The target is ribosomal RNA large subunit methyltransferase H from Citrifermentans bemidjiense.

Target sequence: MRLKLLWVGKTQESWVRTGIEEYAGRIRRYLPLEILEAREEKGAQAAAMRERECERLAKLIPKGGRLVLLDERGEAMTSPELASFLSKNRDQGTQDLVFAIGGAYGFTDQFRSQAFKSISLSRMTLTHQMVRVFLLEQIYRGFTIINCEPYHHE

Starting minibinder sequence: MAKEIDKFLKKILKEAEKGDPNTTEKALKIMFKSYVKLKKAGLLSKEIDRIYEKRLHKLFDVYAKQSFQ

Predicted complex (target, then binder):
Amino acid sequence: MRLKLLWVGKTQESWVRTGIEEYAGRIRRYLPLEILEAREEKGAQAAAMRERECERLAKLIPKGGRLVLLDERGEAMTSPELASFLSKNRDQGTQDLVFAIGGAYGFTDQFRSQAFKSISLSRMTLTHQMVRVFLLEQIYRGFTIINCEPYHHE
Amino acid sequence: MAKEIDKFLKKILKEAEKGDPNTTEKALKIMFKSYVKLKKAGLLSKEIDRIYEKRLHKLFDVYAKQSFQ
Repeated sequence: MRLKLLWVGKTQESWVRTGIEEYAGRIRRYLPLEILEAREEKGAQAAAMRERECERLAKLIPKGGRLVLLDERGEAMTSPELASFLSKNRDQGTQDLVFAIGGAYGFTDQFRSQAFKSISLSRMTLTHQMVRVFLLEQIYRGFTIINCEPYHHE
Repeated sequence: MAKEIDKFLKKILKEAEKGDPNTTEKALKIMFKSYVKLKKAGLLSKEIDRIYEKRLHKLFDVYAKQSFQ
């Protein structure tokens, strides 16, 4: 199984970039991971920018990839539930598991309809930068749970 | 040195536990910034690296719990 993480716009905060790099390196001990940043839209109406950003995200999804959306209104997942989700997809032979974080204007309905699942890691508004490092930490934590490693148990 | 670093990180964690997700995000920023500073200075021993991993694990756990309320 290969993981792909997609989001809109560059990671601007240096501490977030450090956190992404540290957890991405740890995750790669378990399976292949690719992080792709779609170009952010500017200077248009919100609906047009949302549509163009979703079109760019869609082009980054491999054929037959399972799309998981990060959406504050999605299914709430605890760390053990995310671990089970990751394990189930690996055991079922999922080739590409794709997590997407939307831009400031979210996702179109058409893009949402392509999703295998929508999940929430938070019921509160997170900064777009914070949600990136949080997603990576939660995925790493999920694999430590799957493998019964000390990180999960503290 | 490692004891002083752990005392510093415990204090940050304790403050985050009293706060909200915004307070915890600021605490995460402080921990990662101090981690990078030690790494660039060549002061990030295996023991200190383990302390950061342990405290960041707890801080993300606090953040997750706060973010579902």

All structures and binding outcomes here are computed predictions rather than measurements.

The first step changes binder Lys33 to Asp in helix 2, where the lysine only grazes target Trp15. The variant is predicted to bind more tightly than the start and becomes the template, the best design so far, on which further substitutions are made. Asp33 merely brushes target Ser14 and Trp15, so direct contacts do not explain the gain.

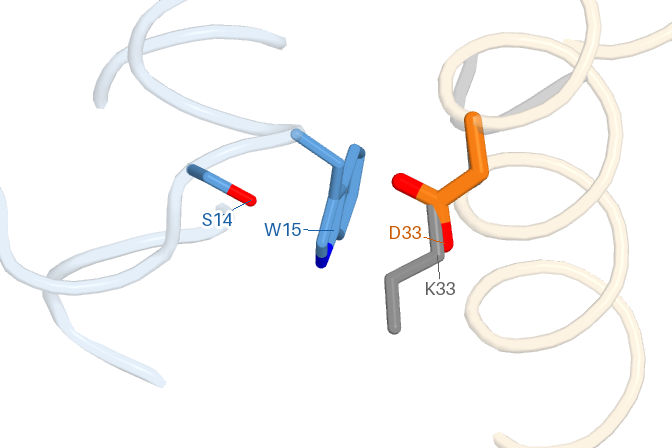
Lys33 to Asp beside target Ser14 and Trp15, with the old side chain gray, the new one orange and target residues blue. The close-ups each come from a single predicted structure, whose polar contacts are dashed; a bond that most other predictions lack is treated as absent in the text.

Tyr35 to Val, also in helix 2, replaces a ring that rests against target Glu22. In silico, the variant's affinity is on par with that of the template, which is retained. Val35 makes no lasting target contact, and the salt bridge from binder Lys39 to Glu22 disappears, suggesting that these interactions contribute little.

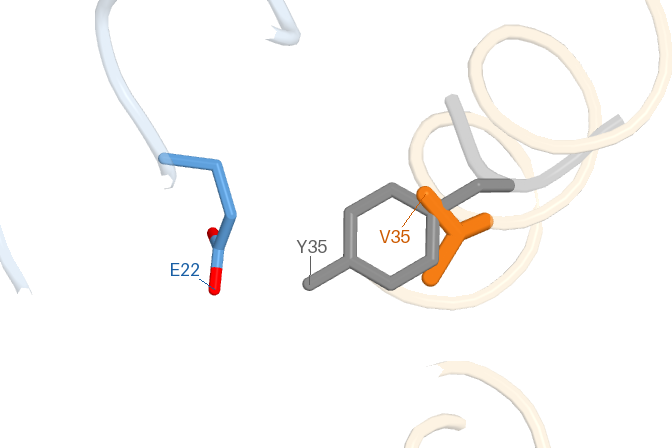
Tyr35 to Val, with target Glu22.

The next step pairs Asp61 to Gln with Tyr63 to Asn in helix 3. Asp61 forms a salt bridge with target Arg141, while Tyr63 lies against target Leu126, Met130 and Phe134. The pair appears inconsequential for predicted binding and is not kept. The binder shifts, with Gln61 hydrogen-bonding to the backbone of target His152 and Asn63 meeting target Arg123 and Met124. The new contacts may compensate for those surrendered.

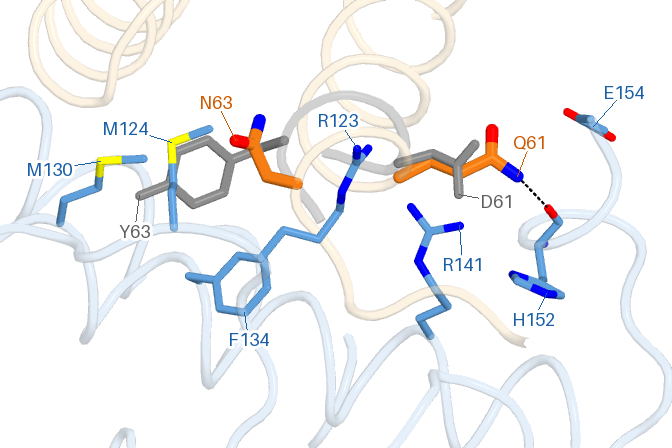
Tyr63 to Asn and Asp61 to Gln, with target Arg123, Met124, Phe134, Arg141 and His152.

Glu53 to Gln, Asp61 to Asn and Phe68 to Asn are then combined in helix 3. On the target, Glu53 touches Arg26 and Tyr151 and hydrogen-bonds to Tyr140, Asp61 pairs with Arg141, and Phe68 covers Ala76 and Leu121 through Arg123. Compared with the template, this binder shows a loss of predicted affinity and is set aside. Gln53 contacts target Arg26 and His152, Asn61 hydrogen-bonds to target Arg141 and Glu154, and Asn68 scarcely reaches its loop. Removing two negative charges near arginines may be costly, but no single substitution can be blamed.

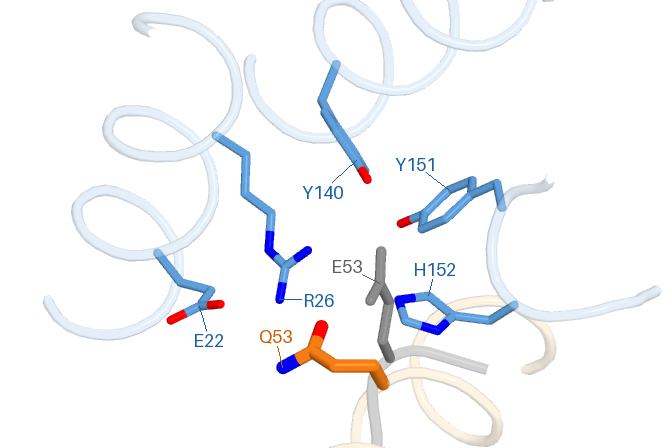
Glu53 to Gln, with target Arg26, Tyr140, Tyr151 and His152.

Lys29 to Phe and Lys54 to Leu replace lysines that contact target Trp15 from helix 2 and target His152 from helix 3, respectively. The prediction flags the variant as looser than the template, which stands. Phe29 still meets Trp15, and Leu54 lies against target His152 and His153 without the former backbone hydrogen bond. Added hydrophobicity seems insufficient here, although the two effects cannot be separated.

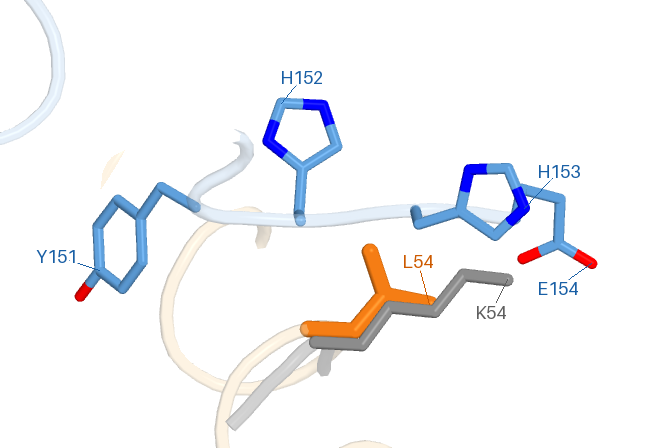
Lys54 to Leu, with target Tyr151 through Glu154.

Lys54 to Thr alone shortens the side chain that leans on target His152. Computed affinity is level with the template's, and lysine stays. Thr54 gives up His152 and only skims target Glu154, which gains a hydrogen bond from binder His57. The lysine's contacts therefore seem dispensable.

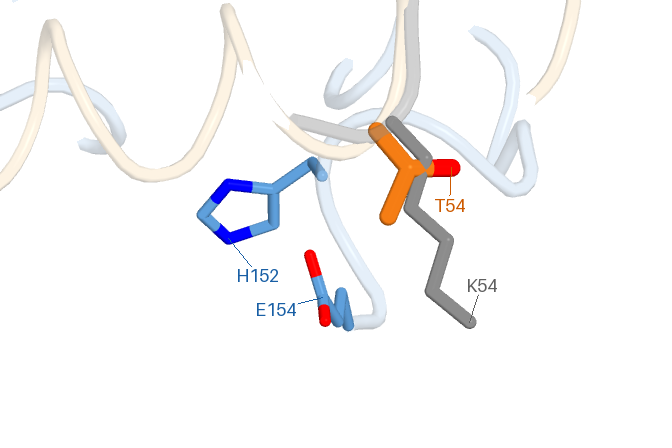
Lys54 to Thr, with target His152 and Glu154.

Phe60 to Arg changes a helix 3 residue seated among target Tyr23, Phe134 and Glu137. The substitution appears severely detrimental to predicted binding and is discarded. No reliable bound arrangement emerges, so new contacts cannot be described. A likely cause is the cost of burying a charge between aromatic rings, which nearby Glu137 seems unable to offset.

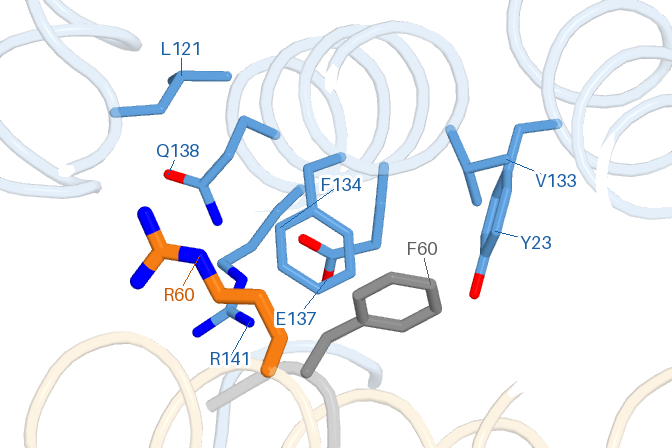
Phe60 to Arg, with target Tyr23, Phe134 and Glu137.

Lys29 to Glu, Phe60 to His and Tyr63 to Phe come together next. On the target, Lys29 touches Trp15, Phe60 sits among Tyr23, Phe134 and Glu137, and Tyr63 covers Leu126, Met130 and Phe134. Relative to the template, the variant shows lower modelled affinity and is dropped. All three new residues keep the same partners. The smaller, more polar histidine may suit the aromatic site less well, in keeping with the arginine result, but its effect is not isolated.

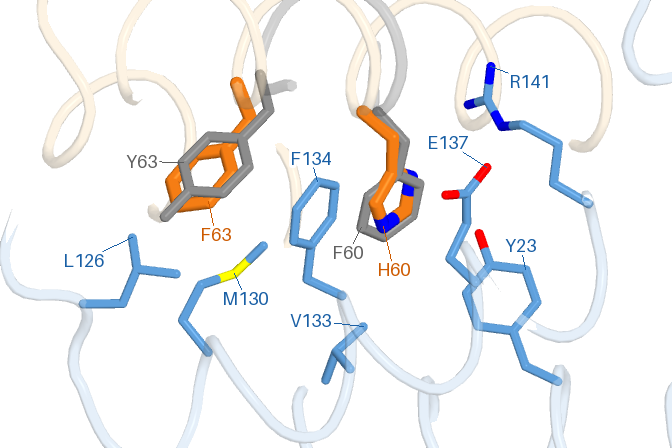
Phe60 to His and Tyr63 to Phe, with target Tyr23, Leu126, Met130, Phe134 and Glu137.

Glu53 to Arg reverses a charge beside target Arg26, Tyr140 and Tyr151, while Phe68 to Asn removes the ring over target Ala76 and Leu121 through Arg123. The pair is flagged as slightly tighter in the prediction and enters the template. Asn68 hydrogen-bonds to the backbone of Arg123, and Arg53 lies against Arg26 despite their like charges. An amide may suit the loop's accessible backbone, though neither substitution can be credited alone.

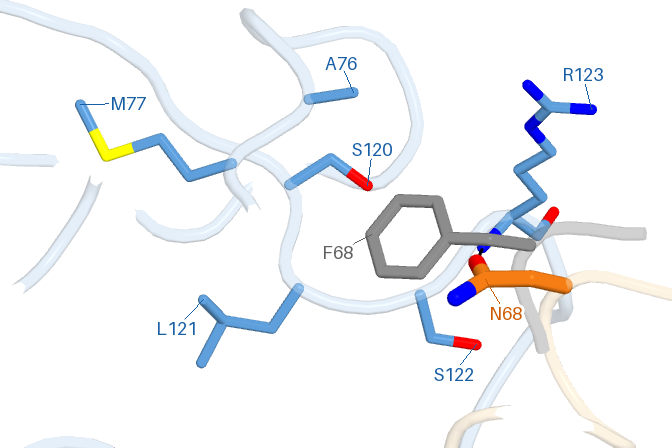
Phe68 to Asn, with target Ala76 and Leu121 through Arg123.

Ser67 to Tyr enlarges a residue near the end of helix 3 whose backbone hydrogen-bonds to target Ser122 and Met124. In silico, affinity declines relative to the template, so serine remains. Tyr67 contacts target Ser122 through Met124, but the binder's helix 2 loses interactions with target Trp15, Thr18 and Glu22. Accommodating the long ring may disturb the fit elsewhere.

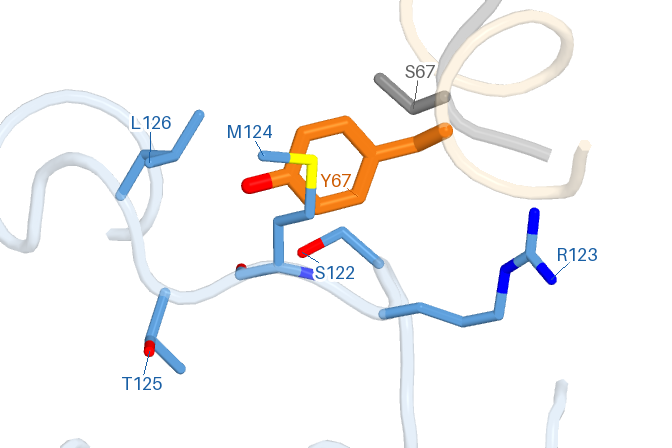
Ser67 to Tyr, with target Ser122, Arg123 and Met124.

Another step combines Leu28 to Phe, Arg53 to Gln and Asp61 to Ser. Leu28, in helix 2, nestles against target Trp15 and Met130, while Arg53 touches target Arg26 and Asp61 pairs with target Arg141. The combination appears strongly detrimental to predicted binding and is not adopted. Phe28 and Gln53 keep the same neighbours, but Ser61 hardly reaches Arg141, and binder Glu25 leaves Trp15 and Met130. Crowding at position 28 and the missing salt bridge are both plausible contributors.

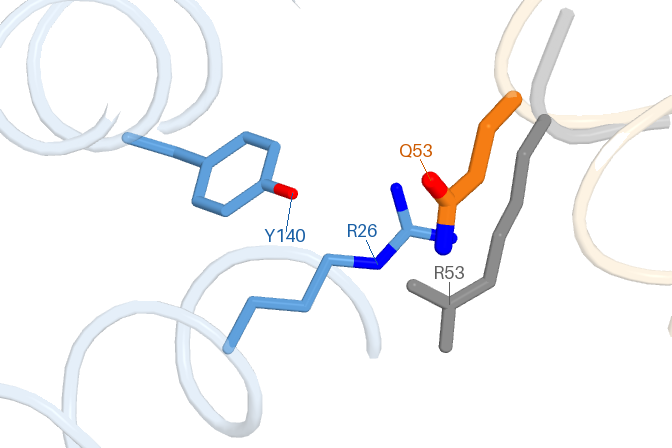
Arg53 to Gln, with target Arg26 and Tyr140.

Val36 to Ser in helix 2 accompanies Lys54 to Trp and Ala64 to Trp in helix 3. Val36 touches target Thr18, Lys54 now only grazes target Glu154, and Ala64 meets target Phe134. Compared with the template, this binder shows a gain in predicted affinity, and all three substitutions are carried forward. Ser36 largely releases Thr18, Trp64 rests on Phe134, and binder Trp54, Arg50 and Arg53 gather around target His152. Fuller engagement of the target's C-terminal tail may contribute.

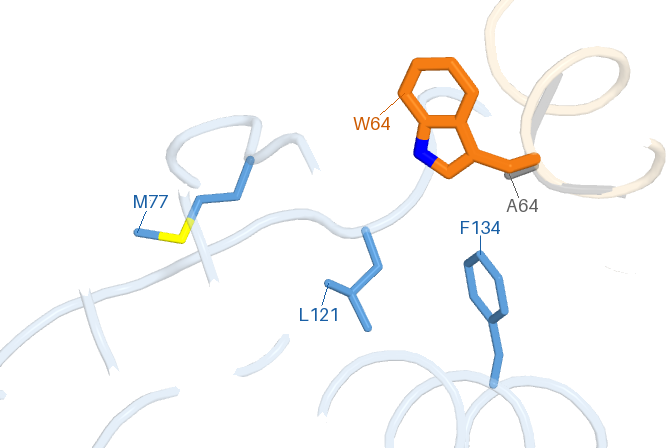
Ala64 to Trp, with target Met77, Leu121 and Phe134.

Trp64 to Gly then strips away the side chain newly placed on target Phe134. The prediction flags the variant as indistinguishable from the template, which keeps tryptophan. Gly64 has little contact with Phe134, so the preceding gain probably owes more to position 36 or 54, or both, than to bulk at 64.

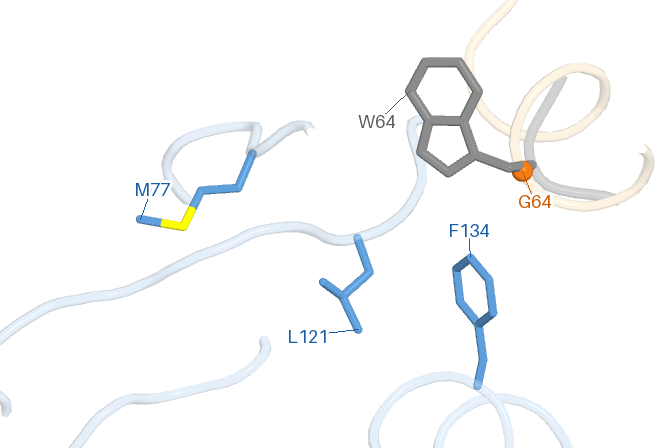
Trp64 to Gly, with target Met77, Leu121 and Phe134.

Phe32 to Ile alters a helix 2 residue spanning target Trp15, Thr18, Gly19 and Tyr23. In silico, affinity probably declines, and the template is unchanged. Ile32 keeps the other partners but misses Tyr23, and the salt bridge from binder Asp61 to target Arg141 is lost. A flat ring may reach across the glycine in this target helix better than a shorter, branched chain.

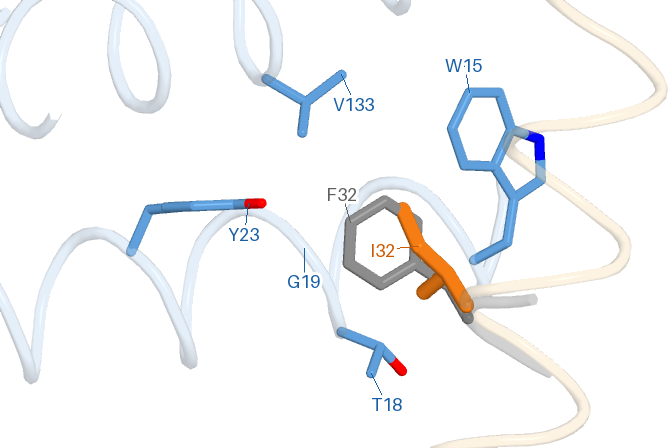
Phe32 to Ile, with target Trp15, Thr18, Gly19 and Tyr23.

Ser67 to Ile revisits the serine, whose backbone now hydrogen-bonds to target Ser122 and Arg123. The substitution appears slightly beneficial to predicted binding and joins the template. Ile67 forms backbone hydrogen bonds with target Arg123 and Met124 and fits against Ser122, Met124, Leu126 and Phe134. A compact hydrophobic group seems to fill this largely nonpolar site better than either serine or tyrosine.

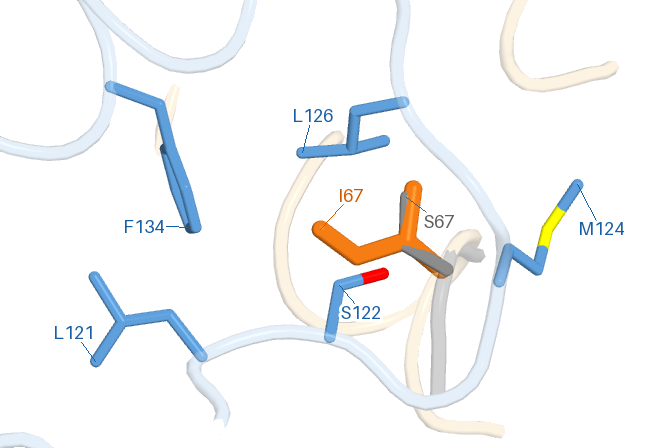
Ser67 to Ile, with target Ser122, Met124, Leu126 and Phe134.

Tyr35 to Leu is paired with Arg53 to Gln. Tyr35 hydrogen-bonds to target Glu22, while Arg53 contacts target Arg26, His152 and the backbone of His153. Against the template, the variant shows essentially no change in predicted affinity and is not retained. Leu35 still touches Glu22, Gln53 now hydrogen-bonds to it, and binder Trp54 leaves His152. These edge contacts seem to be exchangeable at little cost.

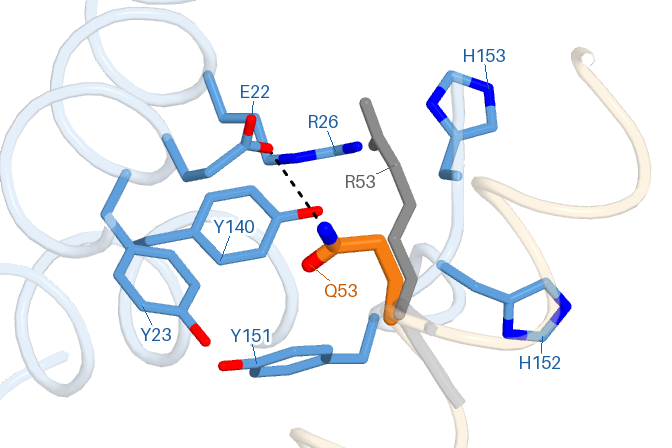
Arg53 to Gln, with target Glu22, Arg26, His152 and His153.

The best design overall carries Asp33, Ser36, Arg53, Trp54, Trp64, Ile67 and Asn68. It is predicted to bind far better than the start, with a confidently modelled interface.

Final sequence: MAKEIDKFLKKILKEAEKGDPNTTEKALKIMFDSYSKLKKAGLLSKEIDRIYRWRLHKLFDVYWKQINQ

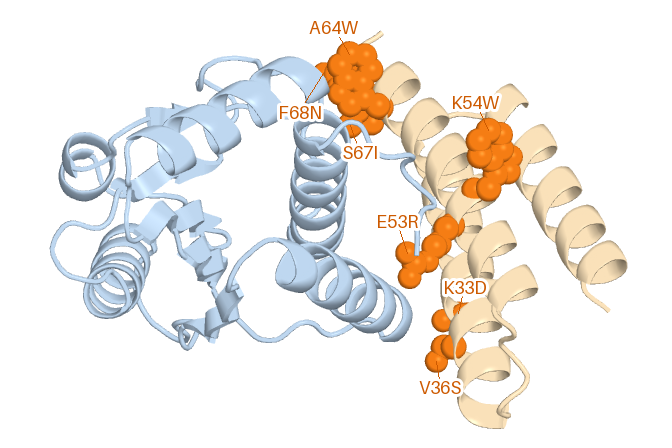
The final complex, with the target pale blue, the binder pale orange and side chains that differ from the start as orange spheres.

For this target, the predictions favor a hydrophobic face spread over two binder helices. Phenylalanine is preferred at position 60, against target Tyr23 and Phe134, and probably at 32, along the target helix from Trp15 to Tyr23. Binder Leu28 and Tyr63 extend this face around target Met130, and position 67 does best with a compact hydrophobic residue that preserves backbone bonding to the target loop at Arg123 and Met124.

Around that core, the favored design has aspartate at 33, pairs Asp61 with target Arg141, offers Asn68 to the target backbone and sets Trp54 against target His152, although only Asp33 is tested alone. Binder positions 35 and 64 tolerate much smaller side chains. The predictions argue most strongly against arginine at 60, and also against tyrosine at 67. Histidine at 60, phenylalanine at 28, replacement of Lys29, and serine or asparagine at 61 deserve caution, since each occurs only in combinations predicted to weaken binding.